# Stepwise changes to a nanobody against thioredoxin

The starting design was a 117-residue nanobody (VHH), modelled with all three of its binding loops (CDRs) against thioredoxin from Betaproteobacteria. The structures and binding outcomes described here are predictions, with no measurements behind them.

Target sequence: MTNRIIACLCAAWCDTCSAYRAHFERVAAASPQFAFRWIDIEDEADLLGDIDVENFPTVLVADDGEVLFAGTLRPDPAHLQRVIDVVASGAALAPPENVDAWRALARRLAGIRADRD

Starting binder sequence: QVQLVESGGGLVQSGDSLRLSCTASGRLFRNYIIGWYRQAPGKRRELVADILGEDYPMYADSVKGRFTISRDNTKDTVYLQMNSLKPEDTAVYYCNADDLSRGEEYWGKGTQVTVSS

Co-folded model of the target and the binder:
Amino acid sequence: MTNRIIACLCAAWCDTCSAYRAHFERVAAASPQFAFRWIDIEDEADLLGDIDVENFPTVLVADDGEVLFAGTLRPDPAHLQRVIDVVASGAALAPPENVDAWRALARRLAGIRADRD
Amino acid sequence: QVQLVESGGGLVQSGDSLRLSCTASGRLFRNYIIGWYRQAPGKRRELVADILGEDYPMYADSVKGRFTISRDNTKDTVYLQMNSLKPEDTAVYYCNADDLSRGEEYWGKGTQVTVSS
């Protein structure tokens, strides 16, 4: 069983995000090996913590609380698929500059909490 | 800012080879998708090949087996080796770089490839 998660960070007021959601969902349907999450940055601000999302869509790919990719993708399903293909092959992508904040989000999405043993 | 300069285009005969080079000014991250598009007169610009990192090339079906893309990060350069050229390969070839960290796209000015029969 995989703990691999793909989360899209977006805002409801963003027209690009609204258009992208259907693409994200189609990729999700084709990629059952990942758990896909759509995260509204305003509705779920507590989940995001210290993450500052400057551009949409921004995507996190994580495995069991470890960050495999975090970055801003063009609103094109081919870019998401490209990232999925590289990650699935086991290739190393460069970590984001603020990797600690992204790792904290990845751990929260995986259900790993500091006060649970 | 990333700026892209293409070189290597020209006029050749059917069956000949050419090598295109795309040199970036600025640092190339492993998370850039860098590749080649082409546009023939009256046609849409189409993907020819791209590469993510050093190991993950993708090719259009029309060029598979004839074209090879490679990346030399020590020289900030991407190469397109074009073998067994056909008149159908005649187009302006554009270098493209997609920064997956920032969601930004950069284009070169293009280089003409003309293949006579």
């Amino acid at each position: 069983m995989t703990n691999r998660i793909i989360a899209c960070l977006c805002a409801a007021w963003c027209d690009t995000c609204s258009a992208y959601r259907a693409h994200f969902e189609r990729v999700a349907a084709a990629s059952p090996q990942f758990a896909f999450r759509w995260i509204d940055i305003e509705d779920e601000a507590d989940l995001l913590g210290d993450i500052d999302v400057e551009n949409f869509p921004t995507v996190l790919v994580a495995d069991d609380g470890e960050v495999l990719f975090a970055g801003t993708l063009r609103p094109d399903p081919a870019h998401l698929q490209r990232v999925i293909d590289v990650v699935a092959s086991g290739a190393a992508l460069a970590p984001p500059e603020n990797v600690d904040a992204w790792r904290a989000l990845a751990r929260r999405l995986a259900g790993i909490r500091a006060d649970r043993d | 800012q990333v700026q892209l300069v293409e070189s290597g285009g020209g006029l050749v005969q059917s069956g000949d080879s050419l090598r295109l080079s795309c040199t970036a000014s600025g640092r190339l991250f492993r998370n850039y998708i860098i590749g080649w598009y082409r546009q023939a007169p009256g046609k849409r610009r189409e993907l020819v090949a791209d590469i993510l990192g050093e190991d993950y090339p993708m090719y259009a079906d029309s060029v598979k087996g004839r074209f090879t893309i490679s990346r030399d990060n020590t020289k900030d350069t991407v190469y397109l080796q074009m073998n067994s050229l056909k008149p159908e390969d005649t187009a302006v070839y554009y270098c493209n770089a997609d920064d997956l960290s920032r969601g930004e796209e950069y284009w070169g000015k293009g280089t003409q490839v003309t293949v006579s029969s």

Residues are numbered sequentially along each chain, not by an antibody scheme. The binder's Ile33 in CDR1 and Leu52, Tyr56 and Met58 in CDR2 gathered around Arg82 on a target helix, and binder Asp50 formed a salt bridge with it. CDR3 paired its backbone with target strand residue Thr72, while its Asp98 and Glu105 formed salt bridges with target Arg74. Binder Asn31 lay against the target loop at Leu93 and Ala94. This design was the first running best.

Step 1. The predicted binding verdict for Y56N+L100N was much worsened, and the starting design was kept. Binder Tyr56 had rested on target Val86 and Ala91, and binder Leu100 on target Phe69 and Leu73. Both changes replaced nonpolar surface with a small amide, but the variant could not be placed reliably, so neither could be singled out.

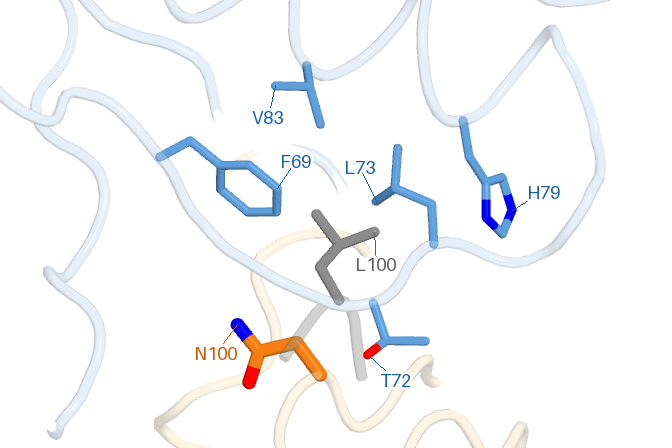
L100N laid onto the earlier pose near target Phe69, Thr72 and Leu73, with the old side chain gray, the new one orange and target residues blue. Here and below, any dashes link polar atoms that lie close in one sampled model; the description keeps to bonds found in a majority of the models.

Step 2. The expected affinity for P57T+L100N was severely compromised, and the pair was dropped. Binder Pro57 had only grazed target Arg82, although proline can matter by restraining a loop. No dependable pose emerged. The recurrence of L100N suggested that asparagine there was poorly tolerated in this background, but it had not been tested alone.

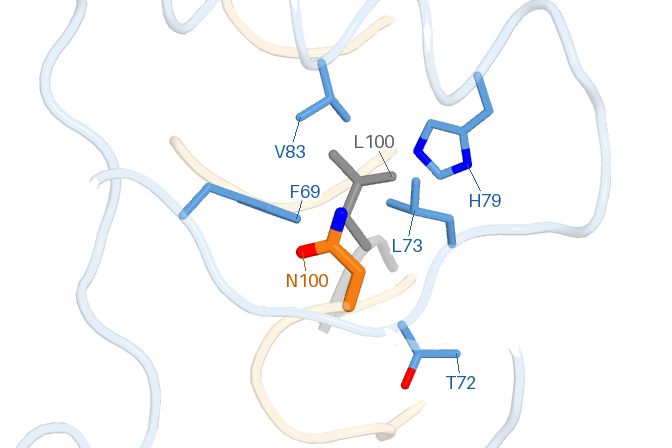
L100N with target Phe69, Thr72 and Leu73.

Step 3. Computed against the running best, I33L+Y56N was about flat for binding and was not adopted. Binder Leu33 reached target His79 as well as Arg82. Binder Asn56 kept the backbone hydrogen bond to target Arg82 and the contact with Val86, exchanging the packing against Ala91 for a hydrogen bond to Ser89. Elsewhere, binder Leu52 gained contact with target Val83, and binder Asp98 lost its hydrogen bond to target His79. The gains and losses may have cancelled.

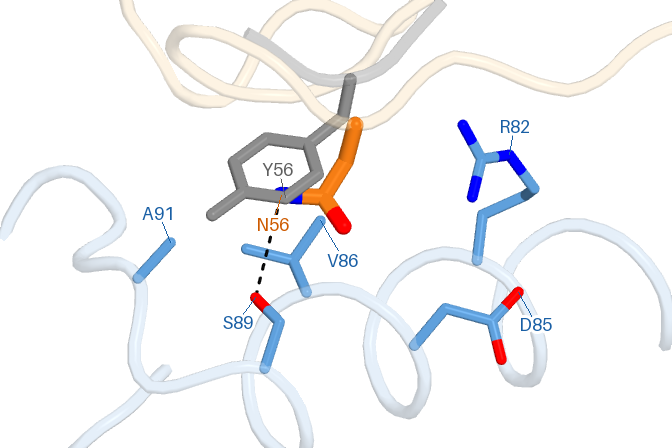
Y56N with target Arg82, Val86, Ser89 and Ala91.

Step 4. The modelled verdict for I33L+D98F was improved binding, and this variant became the running best. Binder Phe98 gave up the aspartate's salt bridge and hydrogen bond, lying instead against target Leu73, Arg74 and His79. Binder Leu33 contacted target His79 in place of Arg82. Hydrogen bonds appeared from binder Tyr37 to target Arg74 and from the binder's Arg102 backbone to target Asn55, while those from binder Asn31 to target Ala94 and binder Ser101 to target Thr72 disappeared. An aromatic ring plausibly suited the flat faces of arginine and histidine, though the gain belonged to the pair.

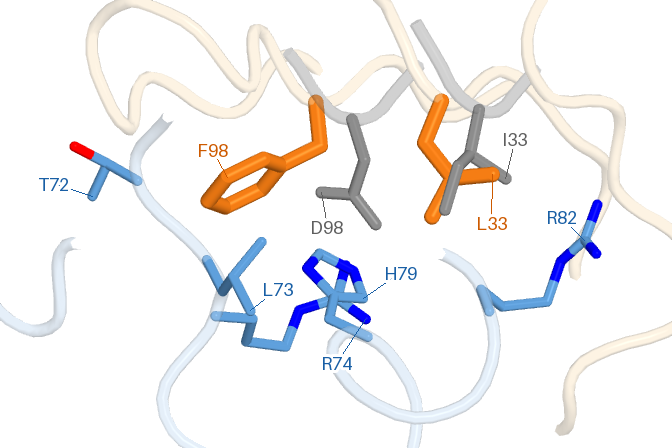
D98F and I33L with target Leu73, Arg74, His79 and Arg82.

Step 5. The predicted affinity for R30Y+Y56I was essentially unaltered, and the running best stood. Binder Ile56 reproduced the tyrosine's contacts with target Arg82, Val86 and Ala91, suggesting that a ring was unnecessary there. Binder Arg30 had leaned on target Ala94, whereas Tyr30 only brushed target Ala92 and Leu93. Binder Asn31 took up the lost contact.

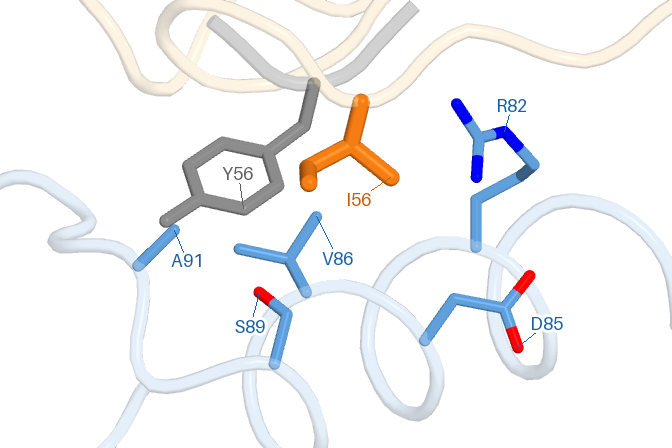
Y56I with target Arg82, Val86 and Ala91.

Step 6. Against the running best, L33Q+F98Y was computed to be strongly negative for binding and was discarded. Binder Leu33 and Phe98 had both pressed against target His79. Adding an amide and a hydroxyl may have left polar groups without partners there, but no reliable pose was available to check this.

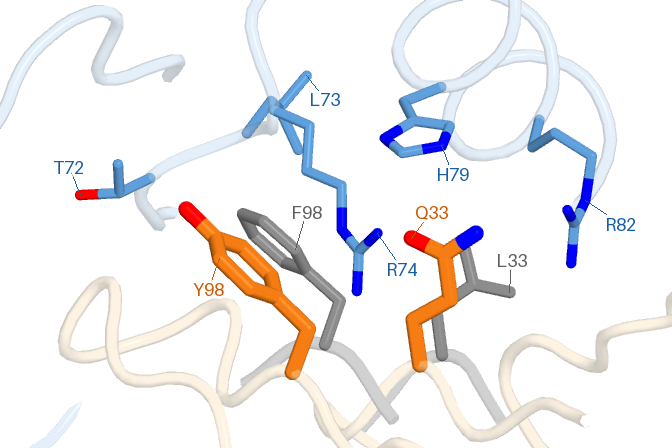
F98Y and L33Q with target Leu73, Arg74, His79 and Arg82.

Step 7. The verdict for L33F+I51Y was worsened predicted binding, and the changes were not kept. The binder took a different pose, with Phe33 against target Thr72, Leu73 and Arg74, whereas Leu33 had met target His79. Binder position 51 stayed marginal, skimming target His79 instead of Arg82. The larger side chains may not have fitted the earlier arrangement.

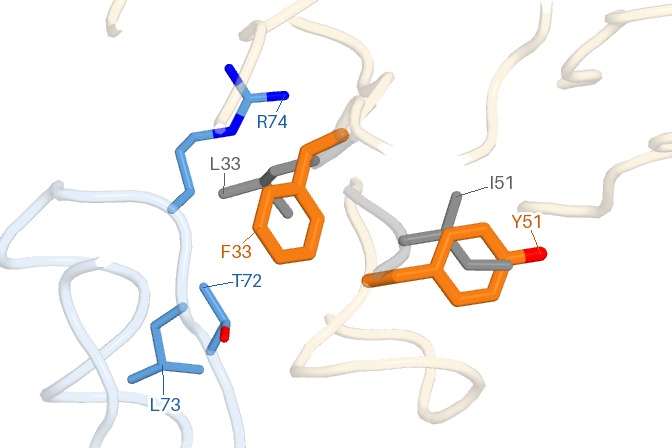
L33F and I51Y with target Thr72, Leu73 and Arg74, the old binder laid onto the new pose.

Step 8. The modelled affinity for D50N+F98L was badly compromised, leaving the running best in place. D50N removed the charge that had paired with target Arg82, and F98L removed the ring from target Leu73, Arg74 and His79. Losing the salt bridge was a plausible cause, but the variant had no trustworthy pose and the two effects could not be separated.

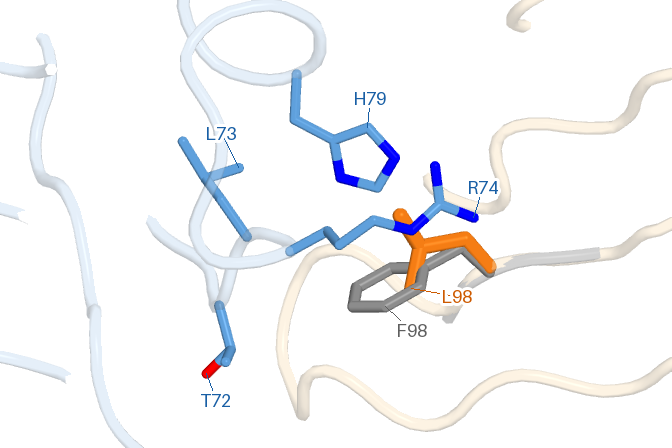
F98L laid onto the earlier pose, with target Leu73, Arg74 and His79.

Step 9. The computed outcome of Y56N+P57M+F98M+G103R was strongly negative for binding, and the set was rejected. Binder Pro57 and Gly103 had made only glancing contact with target Arg82 and Thr72, respectively, but replacing proline or glycine can reshape a loop. The binder also lost the rings that had packed against the target at positions 56 and 98. With the new pose uncertain, the cause remained open.

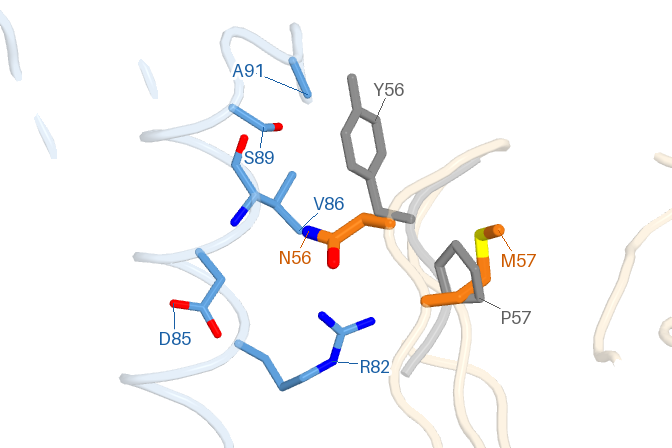
Y56N and P57M laid onto the earlier pose, with target Arg82, Val86 and Ala91.

Step 10. The predicted verdict for N31Y+F98L was greatly worsened binding, and neither change was retained. Binder Asn31 had scarcely reached target Ala94, so its old contact explained little, and no credible new pose was found. A bulky tyrosine may have crowded that loop, or leucine may have fitted less well than binder Phe98 beside target His79.

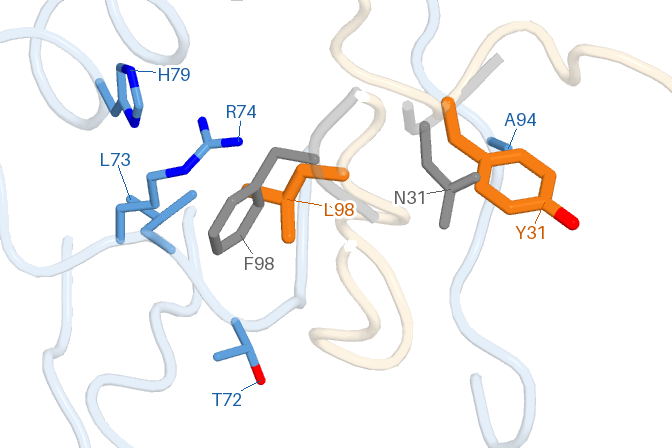
F98L and N31Y with target Leu73, Arg74, His79 and Ala94.

Step 11. The expected affinity for Y56N+F98N was improved, giving a new running best that also retained Leu33. Binder Asn56 kept the backbone hydrogen bond to target Arg82 and the contact with Val86, but not Ala91. Binder Asn98 packed only against target His79. Binder Asn31 regained its packing and hydrogen bond at target Ala94, and binder Leu100 reached target His79, while the hydrogen bonds from binder Tyr37 and Arg102 were lost. The changed residues' own contacts did not explain the gain, which may have come from their neighbours settling differently.

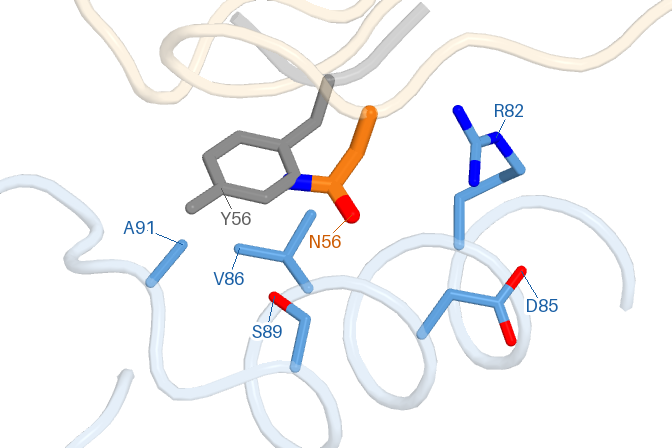
Y56N with target Arg82, Asp85, Val86 and Ala91.

Step 12. Computed against the running best, R30W+N56M+P57M+S101Q was sharply negative for binding and was set aside. Binder Arg30 and Pro57 had been peripheral, while Asn56 and Ser101 had bonded through their backbones to target Arg82 and Thr72, respectively. Such bonds depend on loop geometry, which these changes may have disturbed, although the variant could not be positioned with confidence.

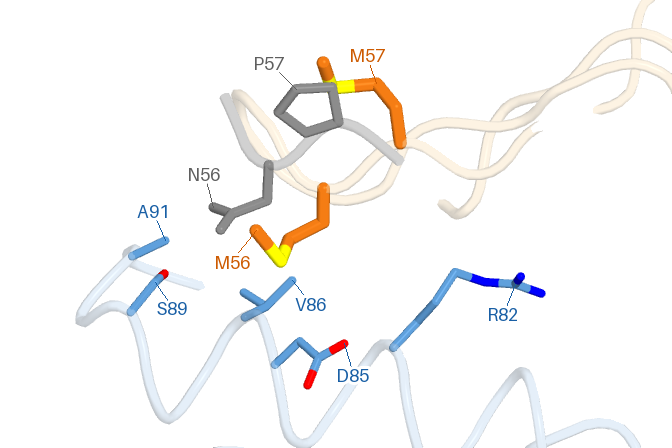
N56M and P57M with target Arg82, Val86 and Ser89.

Step 13. The modelled binding verdict for L33V+D50L+N56G+N98Y was much worsened, and the running best was unchanged. Binder Leu33, Asp50 and Asn56 had all engaged target Arg82, and binder Asn98 had met target His79. No reliable pose remained. Removal of the Asp50 charge echoed step 8, and tyrosine at 98 echoed step 6, but neither was isolated.

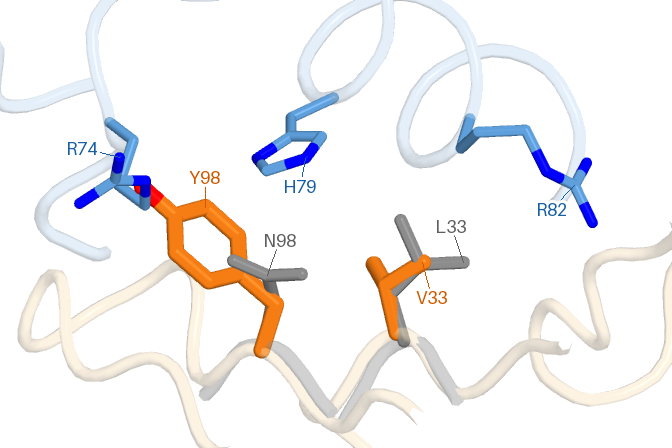
N98Y and L33V laid onto the earlier pose, with target Arg74, His79 and Arg82.

Step 14. The predicted affinity for F29Y+R30N+N98F+L100N was improved, and all four changes entered the running best. Binder Tyr29, like the phenylalanine before it, made no lasting target contact. Binder Asn30 replaced the arginine's faint contacts by resting on target Leu93 and hydrogen bonding to the Ala94 backbone. Binder Phe98 extended beyond target His79 to Thr72, Leu73 and Arg74. Binder Asn100 left target Leu73 and His79, lay against Phe69 and Gly71, and bonded to the Thr72 backbone through both its backbone and its side chain. Binder Asn96 and Arg102 gained hydrogen bonds to target Arg74 and Asn55, respectively. Binder Ser101 and Gly103 lost theirs to target Thr72, and binder Glu105 lost its packing against target Arg74. The contrast with steps 1 and 2 suggested that the effect of L100N depended on the surrounding residues.

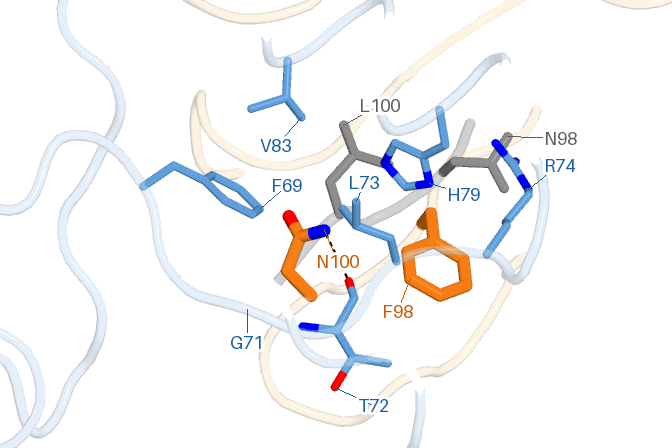
L100N and N98F with target Phe69, Gly71, Thr72, Leu73, Arg74 and His79.

Step 15. The computed outcome of L52N+R102N was strongly negative for binding, and the pair was dropped. Binder Leu52 had nestled among target Arg82, Val83, Val86 and Leu93, a largely nonpolar patch likely to suit an amide poorly. Binder Arg102 had bonded to target Asn55 through its backbone. The variant had no dependable pose, and either change could have contributed.

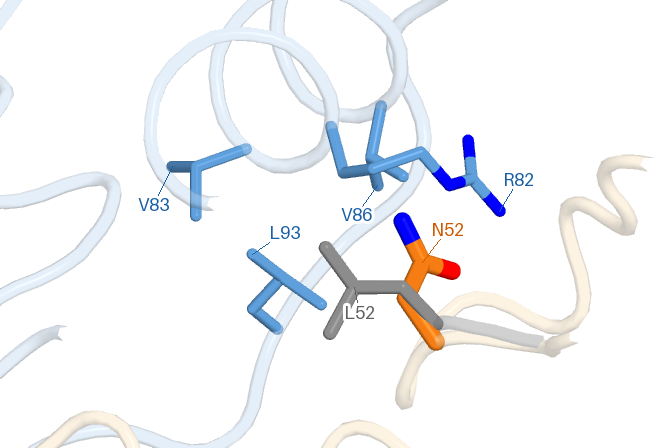
L52N laid onto the earlier pose, with target Arg82, Val83, Val86 and Leu93.

Step 16. The verdict for N100R+E105H was far weaker predicted binding, and the running best stood. Arginine replaced the compact binder amide bonded to target Thr72, and histidine removed the binder's salt bridge to target Arg74. A more positive CDR3 probably suited that arginine poorly, though no well-defined pose showed it.

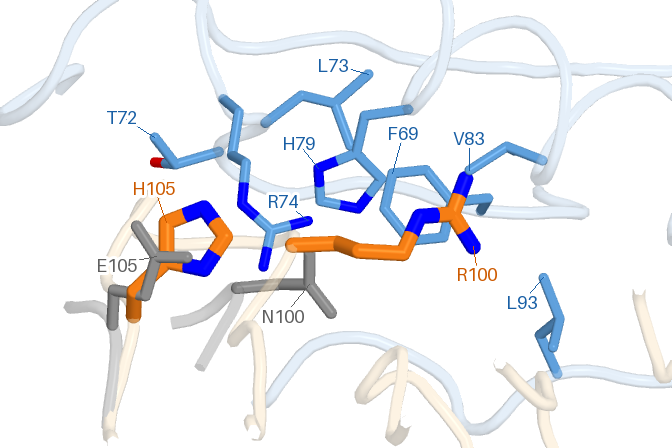
N100R and E105H laid onto the earlier pose, with target Phe69, Thr72 and Arg74.

Step 17. The expected affinity for N31S+R102N was severely compromised, and the variant was not kept. Binder Asn31 had touched target Phe69 and Ala94 and bonded to the Ala94 backbone, whereas Ser31 held no stable contact. Binder Asn102 only grazed target Asn55, without the earlier hydrogen bond. Binder Asn30 also lost its hold on target Leu93 and Ala94, and binder Leu33 left target Arg82, although binder Tyr32 gained contact with target Leu73. CDR1 appeared to have slipped from the target loop, but R102N, shared with step 15, could also have been responsible.

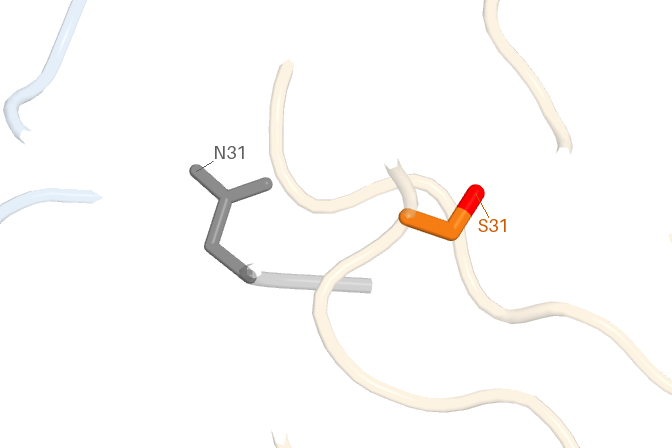
N31S, with the old binder laid onto the new pose and no target residue near enough to be drawn.

The overall best design came from step 14 and differed from the start by F29Y+R30N+I33L+Y56N+D98F+L100N. Its predicted binding was far better than that of the starting design, and its interface was modelled with confidence.

Final binder sequence: QVQLVESGGGLVQSGDSLRLSCTASGRLYNNYLIGWYRQAPGKRRELVADILGEDNPMYADSVKGRFTISRDNTKDTVYLQMNSLKPEDTAVYYCNAFDNSRGEEYWGKGTQVTVSS

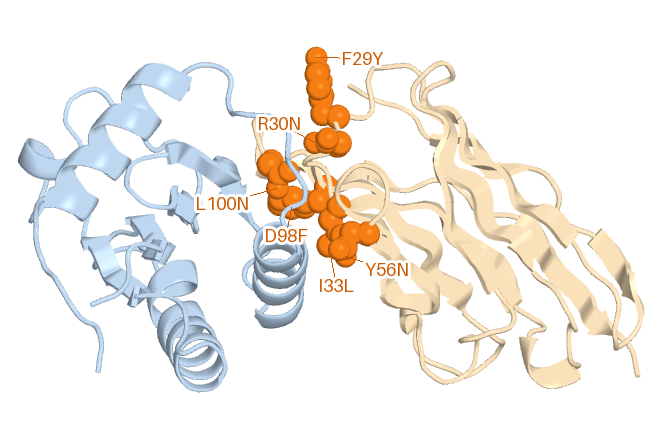
The final complex, with the target pale blue, the binder pale orange and the side chains that differ from the start as orange spheres.

Taken together, the predictions favored a binder that surrounded target Arg82 with an acid at position 50 and nonpolar side chains at 33, 52 and 58, with Leu52 also covering target Val83, Val86 and Leu93. Binder position 56 kept its backbone hydrogen bond as tyrosine, isoleucine or asparagine. In CDR1, the favored design had asparagines at 30 and 31 bonding to the backbone of target Ala94. In CDR3, it had phenylalanine at 98 against target Arg74 and His79, asparagine at 100 bonding to target Thr72, arginine at 102 with its backbone on target Asn55, and an acid at 105 facing target Arg74. Binder Asn98 with Leu100 was also a workable combination.

The predictions disfavored combinations that removed the binder's acids at 50 or 105, made 33 or 52 polar, put aromatic rings at 33 and 51, replaced Asn31, Pro57 or Arg102, or placed leucine, methionine or tyrosine at 98. Every step made several changes at once, so these preferences describe residues in context and may not hold for a single change.